Mutating a helical minibinder against a DUF3168 protein

The surface this minibinder covers takes in one side of a helix, the neighboring strands and several loops, mixing hydrophobic side chains with charged groups and exposed backbone. It belongs to a DUF3168 domain-containing protein from Ligilactobacillus salivarius.

Target sequence: METPFLIIYKGIIKQLRANEGLKDIQIKTPSQDFKKLPVIIMQLINGVPEKIVKNARVYDYEFQFDVVTDKDNLVRGLEIAYQLMDILRNLNIDEYQIALLDDINLSSFIDSSTTQILNRQVLDVRFQIIEENII

The binder has 72 residues and meets the target with two helices and the loop between them.

Starting binder: MSRRRRSRAEVERLLREVRRAFVREANRLMEVVLERGFDDEDDPEQVEAVREFEAAARELWEVSQELRRQLQ

A model of the two together, with the target as the first chain:
Amino acid sequence: METPFLIIYKGIIKQLRANEGLKDIQIKTPSQDFKKLPVIIMQLINGVPEKIVKNARVYDYEFQFDVVTDKDNLVRGLEIAYQLMDILRNLNIDEYQIALLDDINLSSFIDSSTTQILNRQVLDVRFQIIEENII
Amino acid sequence: MSRRRRSRAEVERLLREVRRAFVREANRLMEVVLERGFDDEDDPEQVEAVREFEAAARELWEVSQELRRQLQ
């Protein structure tokens, strides 16, 4: 039996790429280099392989999205972050019941850890995915 | 049924380690999928990465279920 992680991950990426406001923004992992801003950095920060609760398989995935813009583009970064929040709140991936476990947490700050000053909008999103045992 | 041999604290610590391993494997898969071309499901490196992830996830699930039984 196949864990739904990849399906959920690809489903999220497809919906971001289909969104008119986000389709031209590169999506990267934290380990990948990026040369162009804005960028969305996506990673899994918490999750369980699977848990069985009564008659269902339950998955708990917590993703972090980091929207990065240059110092002069805070408003653009916030716009991207709110569009992303809207997509994540309305995430629909066939075959799965998906719920947010918590309100999406948005943290906004300036990153001056390098010579380049960046605006970061960090979203923590925790999904519960429910899959019933049918077989 | 095997008798419990670990303290609750040790089981909870091991469960946290299982979750960290899952997160590492998931992020590794995400990197490969994004790097190799999201829609190219026939790419040999992507196919192998998916196979490796699914095998690791099954093993981690089995370990987590055994650990949870020790808490009962």
């Amino acid at each position: 039996m196949e864990t739904p992680f990849l399906i959920i991950y690809k489903g999220i990426i497809k919906q971001l790429r289909a969104n008119e406001g986000l389709k031209d923004i590169q999506i990267k992992t934290p380990s990948q280099d990026f040369k162009k801003l804005p960028v969305i950095i996506m990673q899994l920060i918490n999750g369980v392989p699977e848990k069985i609760v009564k008659n269902a398989r339950v998955y708990d995935y917590e993703f972090q999205f980091d929207v990065v813009t240059d110092k002069d583009n805070l408003v653009r970064g916030l716009e991207i972050a709110y569009q992303l929040m809207d997509i994540l709140r309305n995430l629909n991936i066939d075959e799965y019941q998906i719920a947010l476990l918590d309100d999406i947490n948005l943290s906004s700050f300036i990153d001056s850890s390098t010579t380049q000053i960046l605006n970061r909008q960090v979203l923590d999103v925790r999904f519960q995915i429910i899959e019933e045992n049918i077989i | 049924m095997s008798r419990r041999r670990r303290s609750r604290a040790e089981v909870e610590r091991l469960l946290r380690e299982v979750r960290r391993a899952f997160v590492r494997e998931a992020n590794r898969l995400m990197e490969v999928v994004l790097e190799r071309g999201f829609d190219d499901e026939d790419d040999p490196e992507q196919v192998e990465a998916v196979r490796e992830f699914e095998a690791a996830a099954r093993e981690l699930w089995e370990v987590s279920q055994e650990l949870r039984r020790q808490l009962q």

Every effect described here comes from how a computer model rates a predicted complex, so neither structures nor outcomes are measured. All mutations are in the binder, and each mutant is built on and compared with the running best, initially the starting sequence.

1. W61I replaces a helix 2 tryptophan that rests against target Glu50. The mutant outperforms the start in silico and becomes the running best. Ile61 lies against target Pro49 instead, and helix 1 contacts shift: binder Met30, Glu31 and Val33 gain target Phe63, Thr29 and Leu6, respectively, while contacts with target Val48 and Tyr61 are lost. The smaller side chain may let the binder settle more favorably.

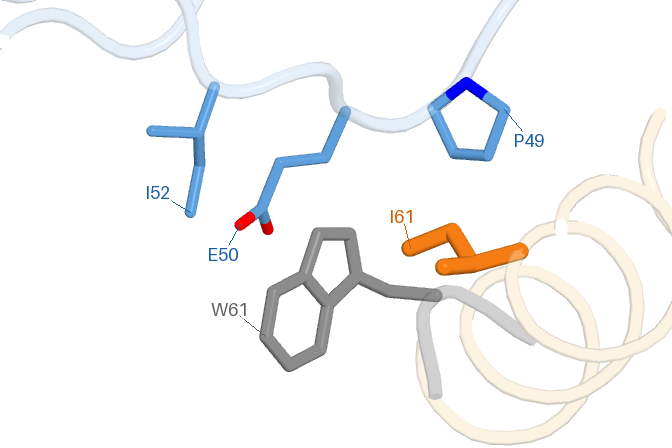
W61I beside target Pro49, Glu50 and Ile52, with the old side chain gray, the new one orange and target residues blue. These views use one predicted model apiece and draw its polar contacts as dashes; the discussion ignores those that don't recur across predictions.

2. E41D shortens a loop glutamate that sits near the like-charged target Glu2. Predicted binding is essentially unchanged, and the mutation is dropped. Asp41 remains close to Glu2, so any repulsion probably persists.

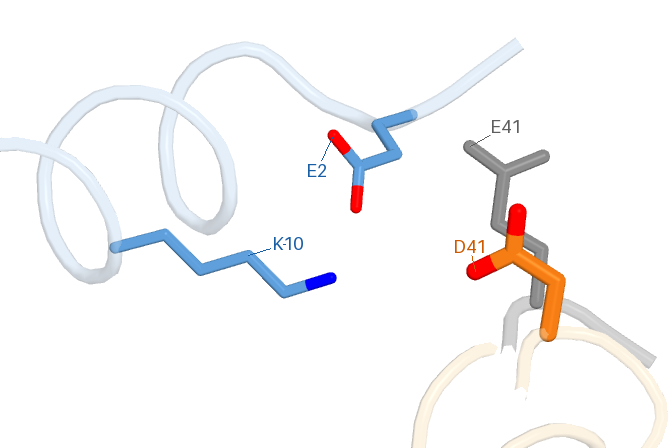
E41D with target Glu2 and Lys10.

3. A26K+F53L alters both helices: Ala26 touches target Phe5 and Leu44, and Phe53 touches target Thr3 and Phe5. The pair is expected to reduce affinity sharply. Lys26 keeps the alanine's neighbors, but Leu53 has no lasting hold on the target. A charge crowded into a hydrophobic spot, the missing aromatic ring, or both could be responsible.

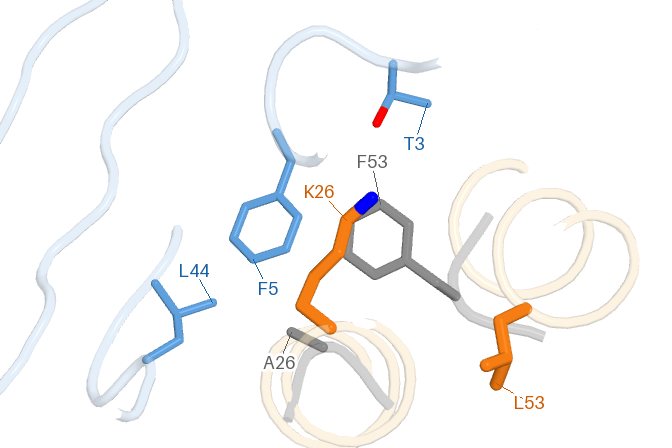
A26K+F53L with target Thr3, Phe5 and Leu44.

4. R19T+F22G changes two helix 1 residues. Arg19 hydrogen bonds to the backbone of target Gly47, and Phe22 covers target Gly47 and Pro49. In silico, this mutant underperforms by a wide margin. Thr19 only grazes target Asn46, and Gly22 makes no consistent contact. Both losses may matter, as may glycine's tendency to destabilize helices.

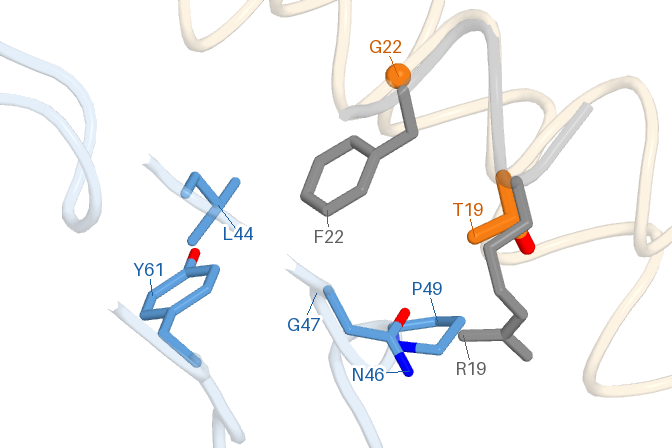
R19T+F22G with target Leu44, Asn46, Gly47, Pro49 and Tyr61.

5. F22T replaces the same ring over target Gly47 and Pro49, leaving binder Arg19 in place. It is predicted to diminish binding. Thr22 finds no stable partner, and this single mutation suggests that the phenyl ring itself contributes, plausibly because the target's glycine leaves a flat patch for it to cover.

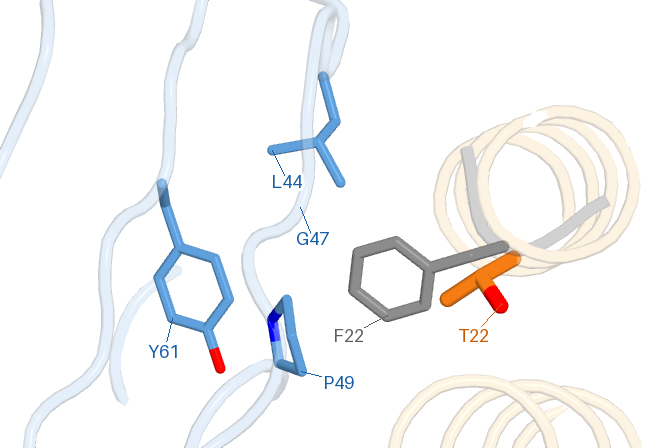
F22T with target Leu44, Gly47, Pro49 and Tyr61.

6. E35Q neutralizes a helix 1 glutamate that hydrogen bonds to target Gln32. Expected affinity stays about level, so the running best stands. Gln35 merely brushes Gln32, and binder Glu31 loses its contact with that residue, suggesting that these interactions add little.

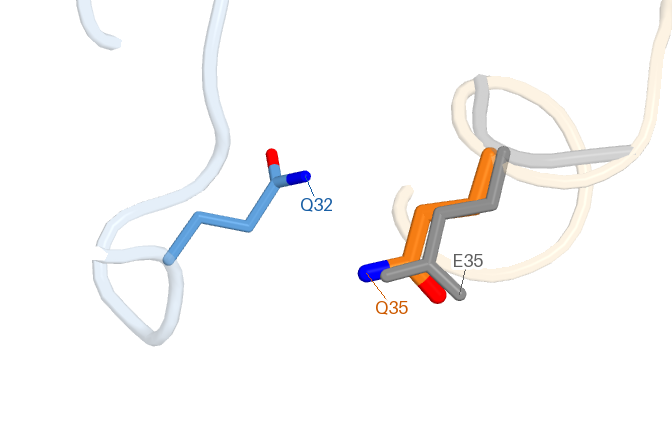
E35Q with target Gln32.

7. N27V+E41K combines a helix 1 mutation with a charge reversal in the loop. Asn27 lies against target Gln43 and Leu44 and hydrogen bonds to the latter's backbone, while Glu41 is near target Glu2. Together they are predicted to diminish binding greatly. Both new residues make only glancing contacts. Valine's side chain cannot hydrogen bond to the strand, which is a plausible cause, although the lysine's effect cannot be separated out.

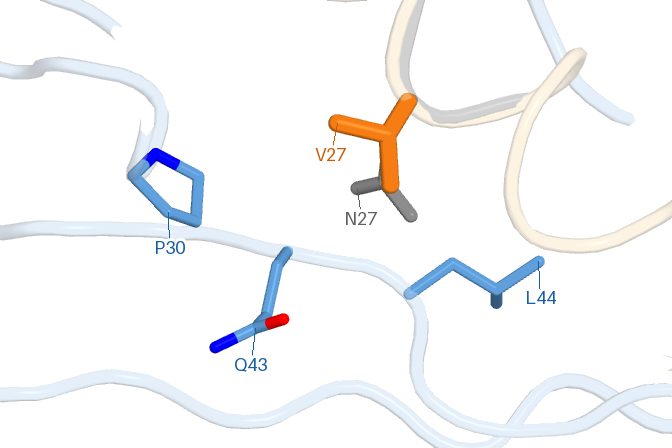
N27V with target Pro30, Gln43 and Leu44.

8. E54R reverses the charge of a helix 2 residue that just skims target Thr3. The mutant roughly ties the running best in silico and is set aside. Arg54 touches target Met1 and Thr3 and hydrogen bonds to the Met1 backbone, but a chain terminus may be too mobile to reward such contacts.

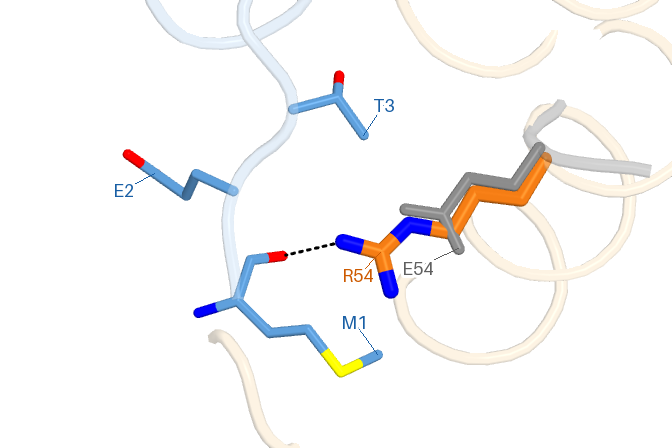
E54R with target Met1, Glu2 and Thr3.

9. E31S trims a helix 1 glutamate that contacts target Thr29 and Gln32 and hydrogen bonds to target Ser31. No real change in affinity is expected, and the glutamate stays. The serine hydrogen bonds to target Thr29 and Ser31, with a backbone hydrogen bond to Gln32, so one polar arrangement seems to substitute for another.

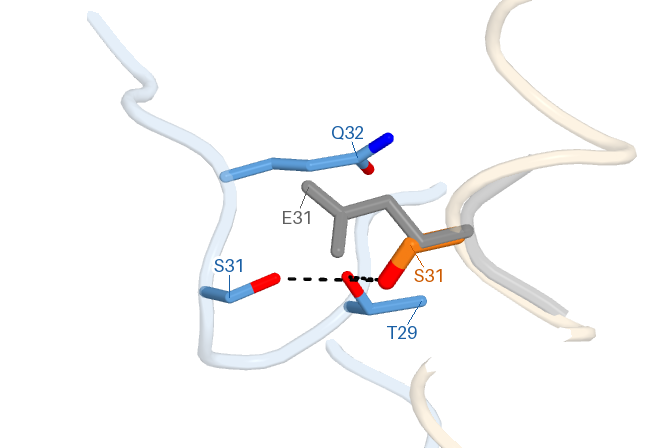
E31S with target Thr29, Ser31 and Gln32.

10. F22W+A26Y enlarges two residues a helical turn apart, Phe22 on target Gly47 and Pro49, and Ala26 on target Phe5 and Leu44. The mutant underperforms severely in silico. It cannot be placed reliably on the target, so there are no new contacts to interpret. Overcrowding by either ring is a reasonable guess.

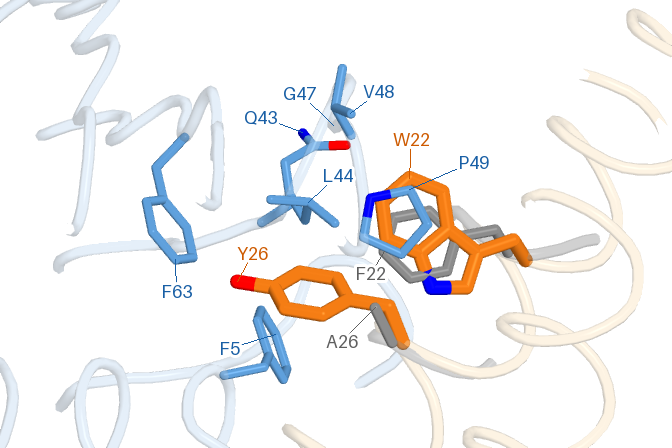
F22W+A26Y laid onto the earlier design's pose, near target Phe5, Leu44, Gly47 and Pro49.

11. F38L+L60D changes the loop and helix 2. Phe38 nestles against target Lys10, Ile13 and Lys14, with a backbone hydrogen bond to Lys10, and Leu60 touches target Pro49. This pair is expected to enhance affinity, and it joins W61I in the running best. Both new residues keep their predecessors' partners. Elsewhere, binder Glu41 gains a salt bridge to target Lys10, binder Ile61 reaches target Glu50, and binder Val23 trades target Ile45 for Asn46. A subtle repositioning may explain the gain, but neither mutation can be credited alone.

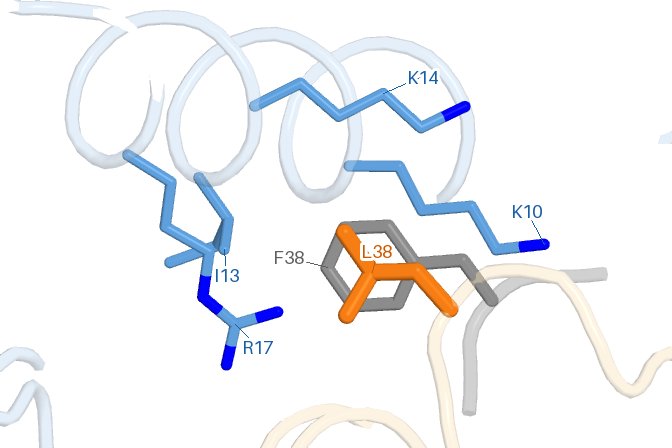
F38L with target Lys10, Ile13, Lys14 and Arg17.

12. S2K adds a charge near the binder's N-terminus, where serine has no regular target partner. Predicted binding holds steady, and the mutation is not kept. Lys2 also stays off the target, which probably explains the result.

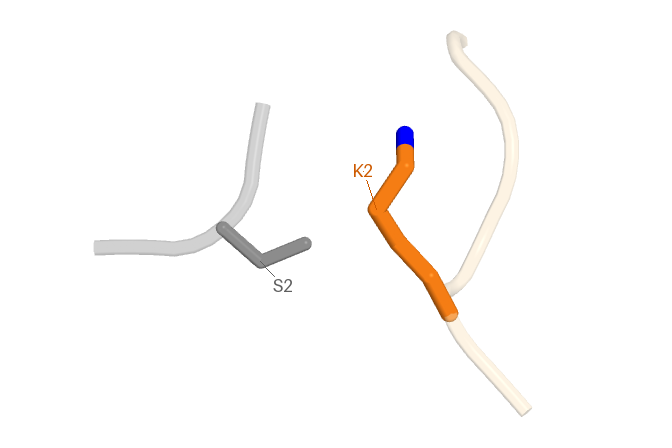
S2K with the old binder laid onto the new pose and no target residue close enough to draw.

13. S64R lengthens a helix 2 serine that has no persistent contact with the target. The mutant performs much like the running best in silico and does not replace it. Arg64 hydrogen bonds to the backbone of target Pro49 and Glu50, while binder Ile61 loses Glu50. That loss, or the cost of ordering a flexible arginine, may cancel the benefit.

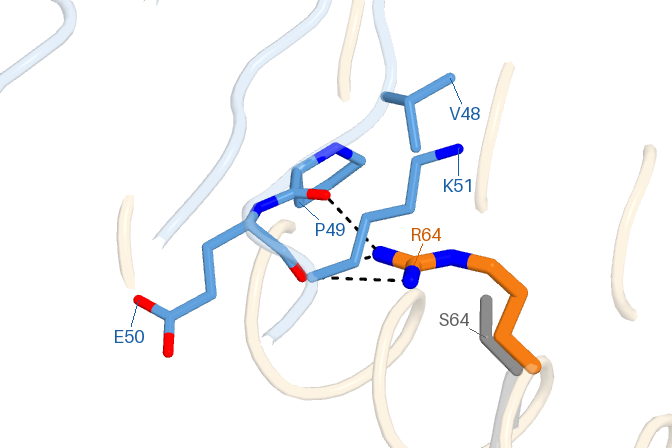
S64R with target Val48, Pro49, Glu50 and Lys51.

14. E54K+S64R repeats the mutation of the unengaged Ser64 and reverses the charge of Glu54, which now rests on target Thr3. Affinity is expected to stay about the same, so neither is carried forward. Lys54 keeps Thr3, and Arg64 forms the same backbone bonds, with binder Ile61 again losing target Glu50. The lysine apparently does little to tip that balance.

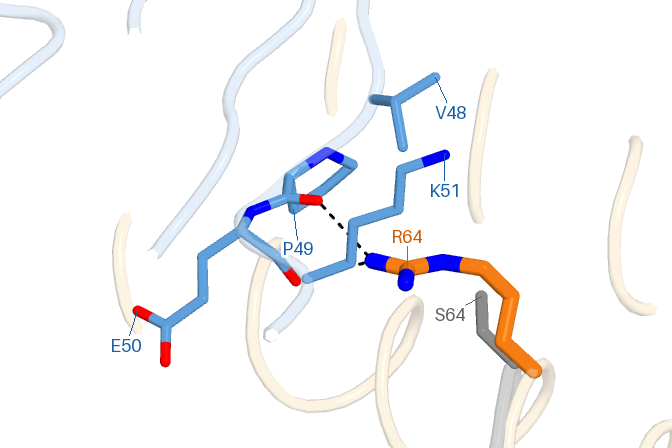
S64R in the double mutant, with target Val48, Pro49, Glu50 and Lys51.

15. M30Y+A57Y puts a tyrosine on each helix. Met30 sits among target Phe5, Tyr9, Met42, Gln43 and Phe63, whereas Ala57 scarcely reaches target Pro49. The combination is predicted to diminish binding substantially. Tyr30 gains target Thr29 and a hydrogen bond to the target Met42 backbone but loses Phe63. Tyr57 touches target Pro49 and hydrogen bonds to target Glu50, while binder Leu38 loses its packing against target Lys10. The added contacts do not explain the drop; perhaps a rigid ring fits the pocket less well than methionine, or Tyr57 displaces the binder.

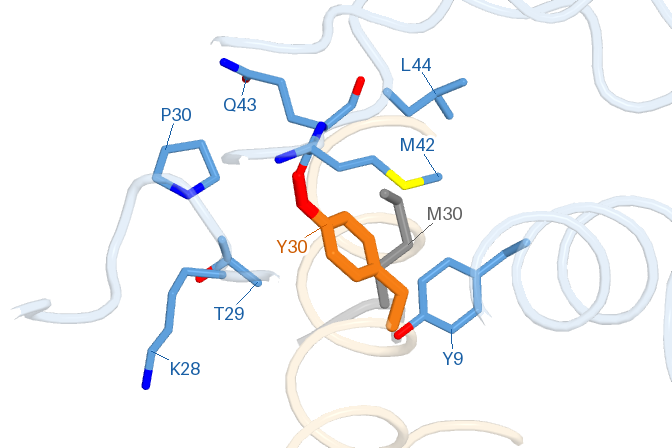
M30Y with target Tyr9, Thr29, Met42 and Gln43 among the surrounding residues.

16. E54K alone replaces the glutamate lying on target Thr3. It makes no appreciable difference in silico and is not adopted. Lys54 keeps the same contact, and with glutamate, arginine and lysine faring alike, charge seems unimportant here.

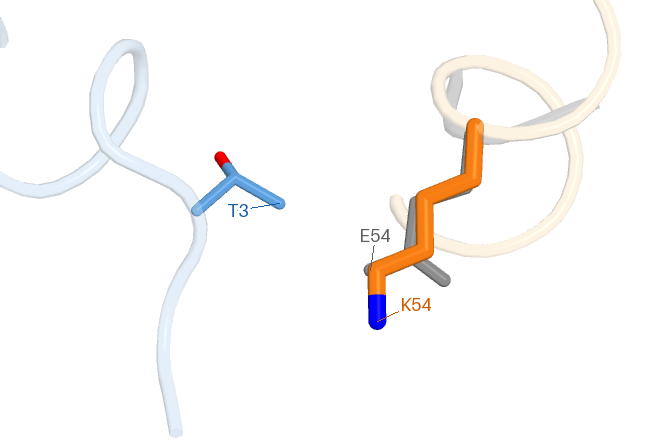
E54K with target Thr3.

The best design overall is mutant 11, carrying W61I+F38L+L60D. It far outperforms the start in silico, and its interface is predicted with confidence.

Final binder: MSRRRRSRAEVERLLREVRRAFVREANRLMEVVLERGLDDEDDPEQVEAVREFEAAAREDIEVSQELRRQLQ

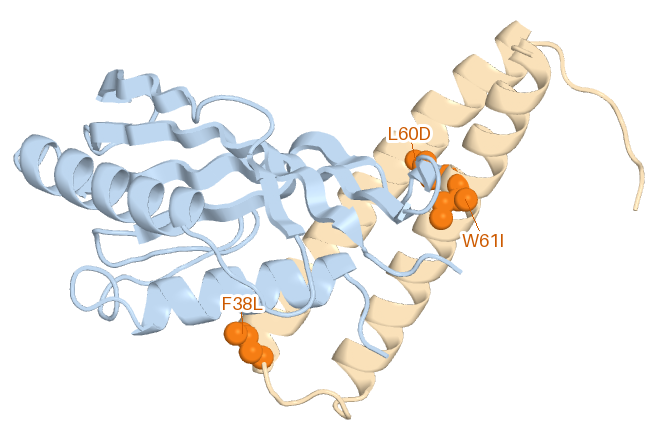
The final complex, with the target pale blue, the binder pale orange and side chains that differ from the start as orange spheres.

For this target, the predictions favor an interface carried mainly by binder helix 1: a phenyl ring at 22 over target Gly47 and Pro49, a small residue at 26 against target Phe5, an asparagine at 27 bonding to the target Leu44 backbone, and a flexible hydrophobic residue at 30 between the target's helix and strands. Binder Phe53 adds further cover on target Phe5. Of these positions, only 22 is tested alone; the rest are inferred from contacts and double mutants.

Around that core, the predictions favor isoleucine over tryptophan at binder position 61, and Leu38 together with Asp60. The polar swaps at 2, 31, 35, 54 and 64, like aspartate at 41, are about neutral even when they add hydrogen bonds. They argue against stripping the ring from 22, and against combinations that put bulk or charge into the core or remove the contacts of binder Asn27 or Phe53.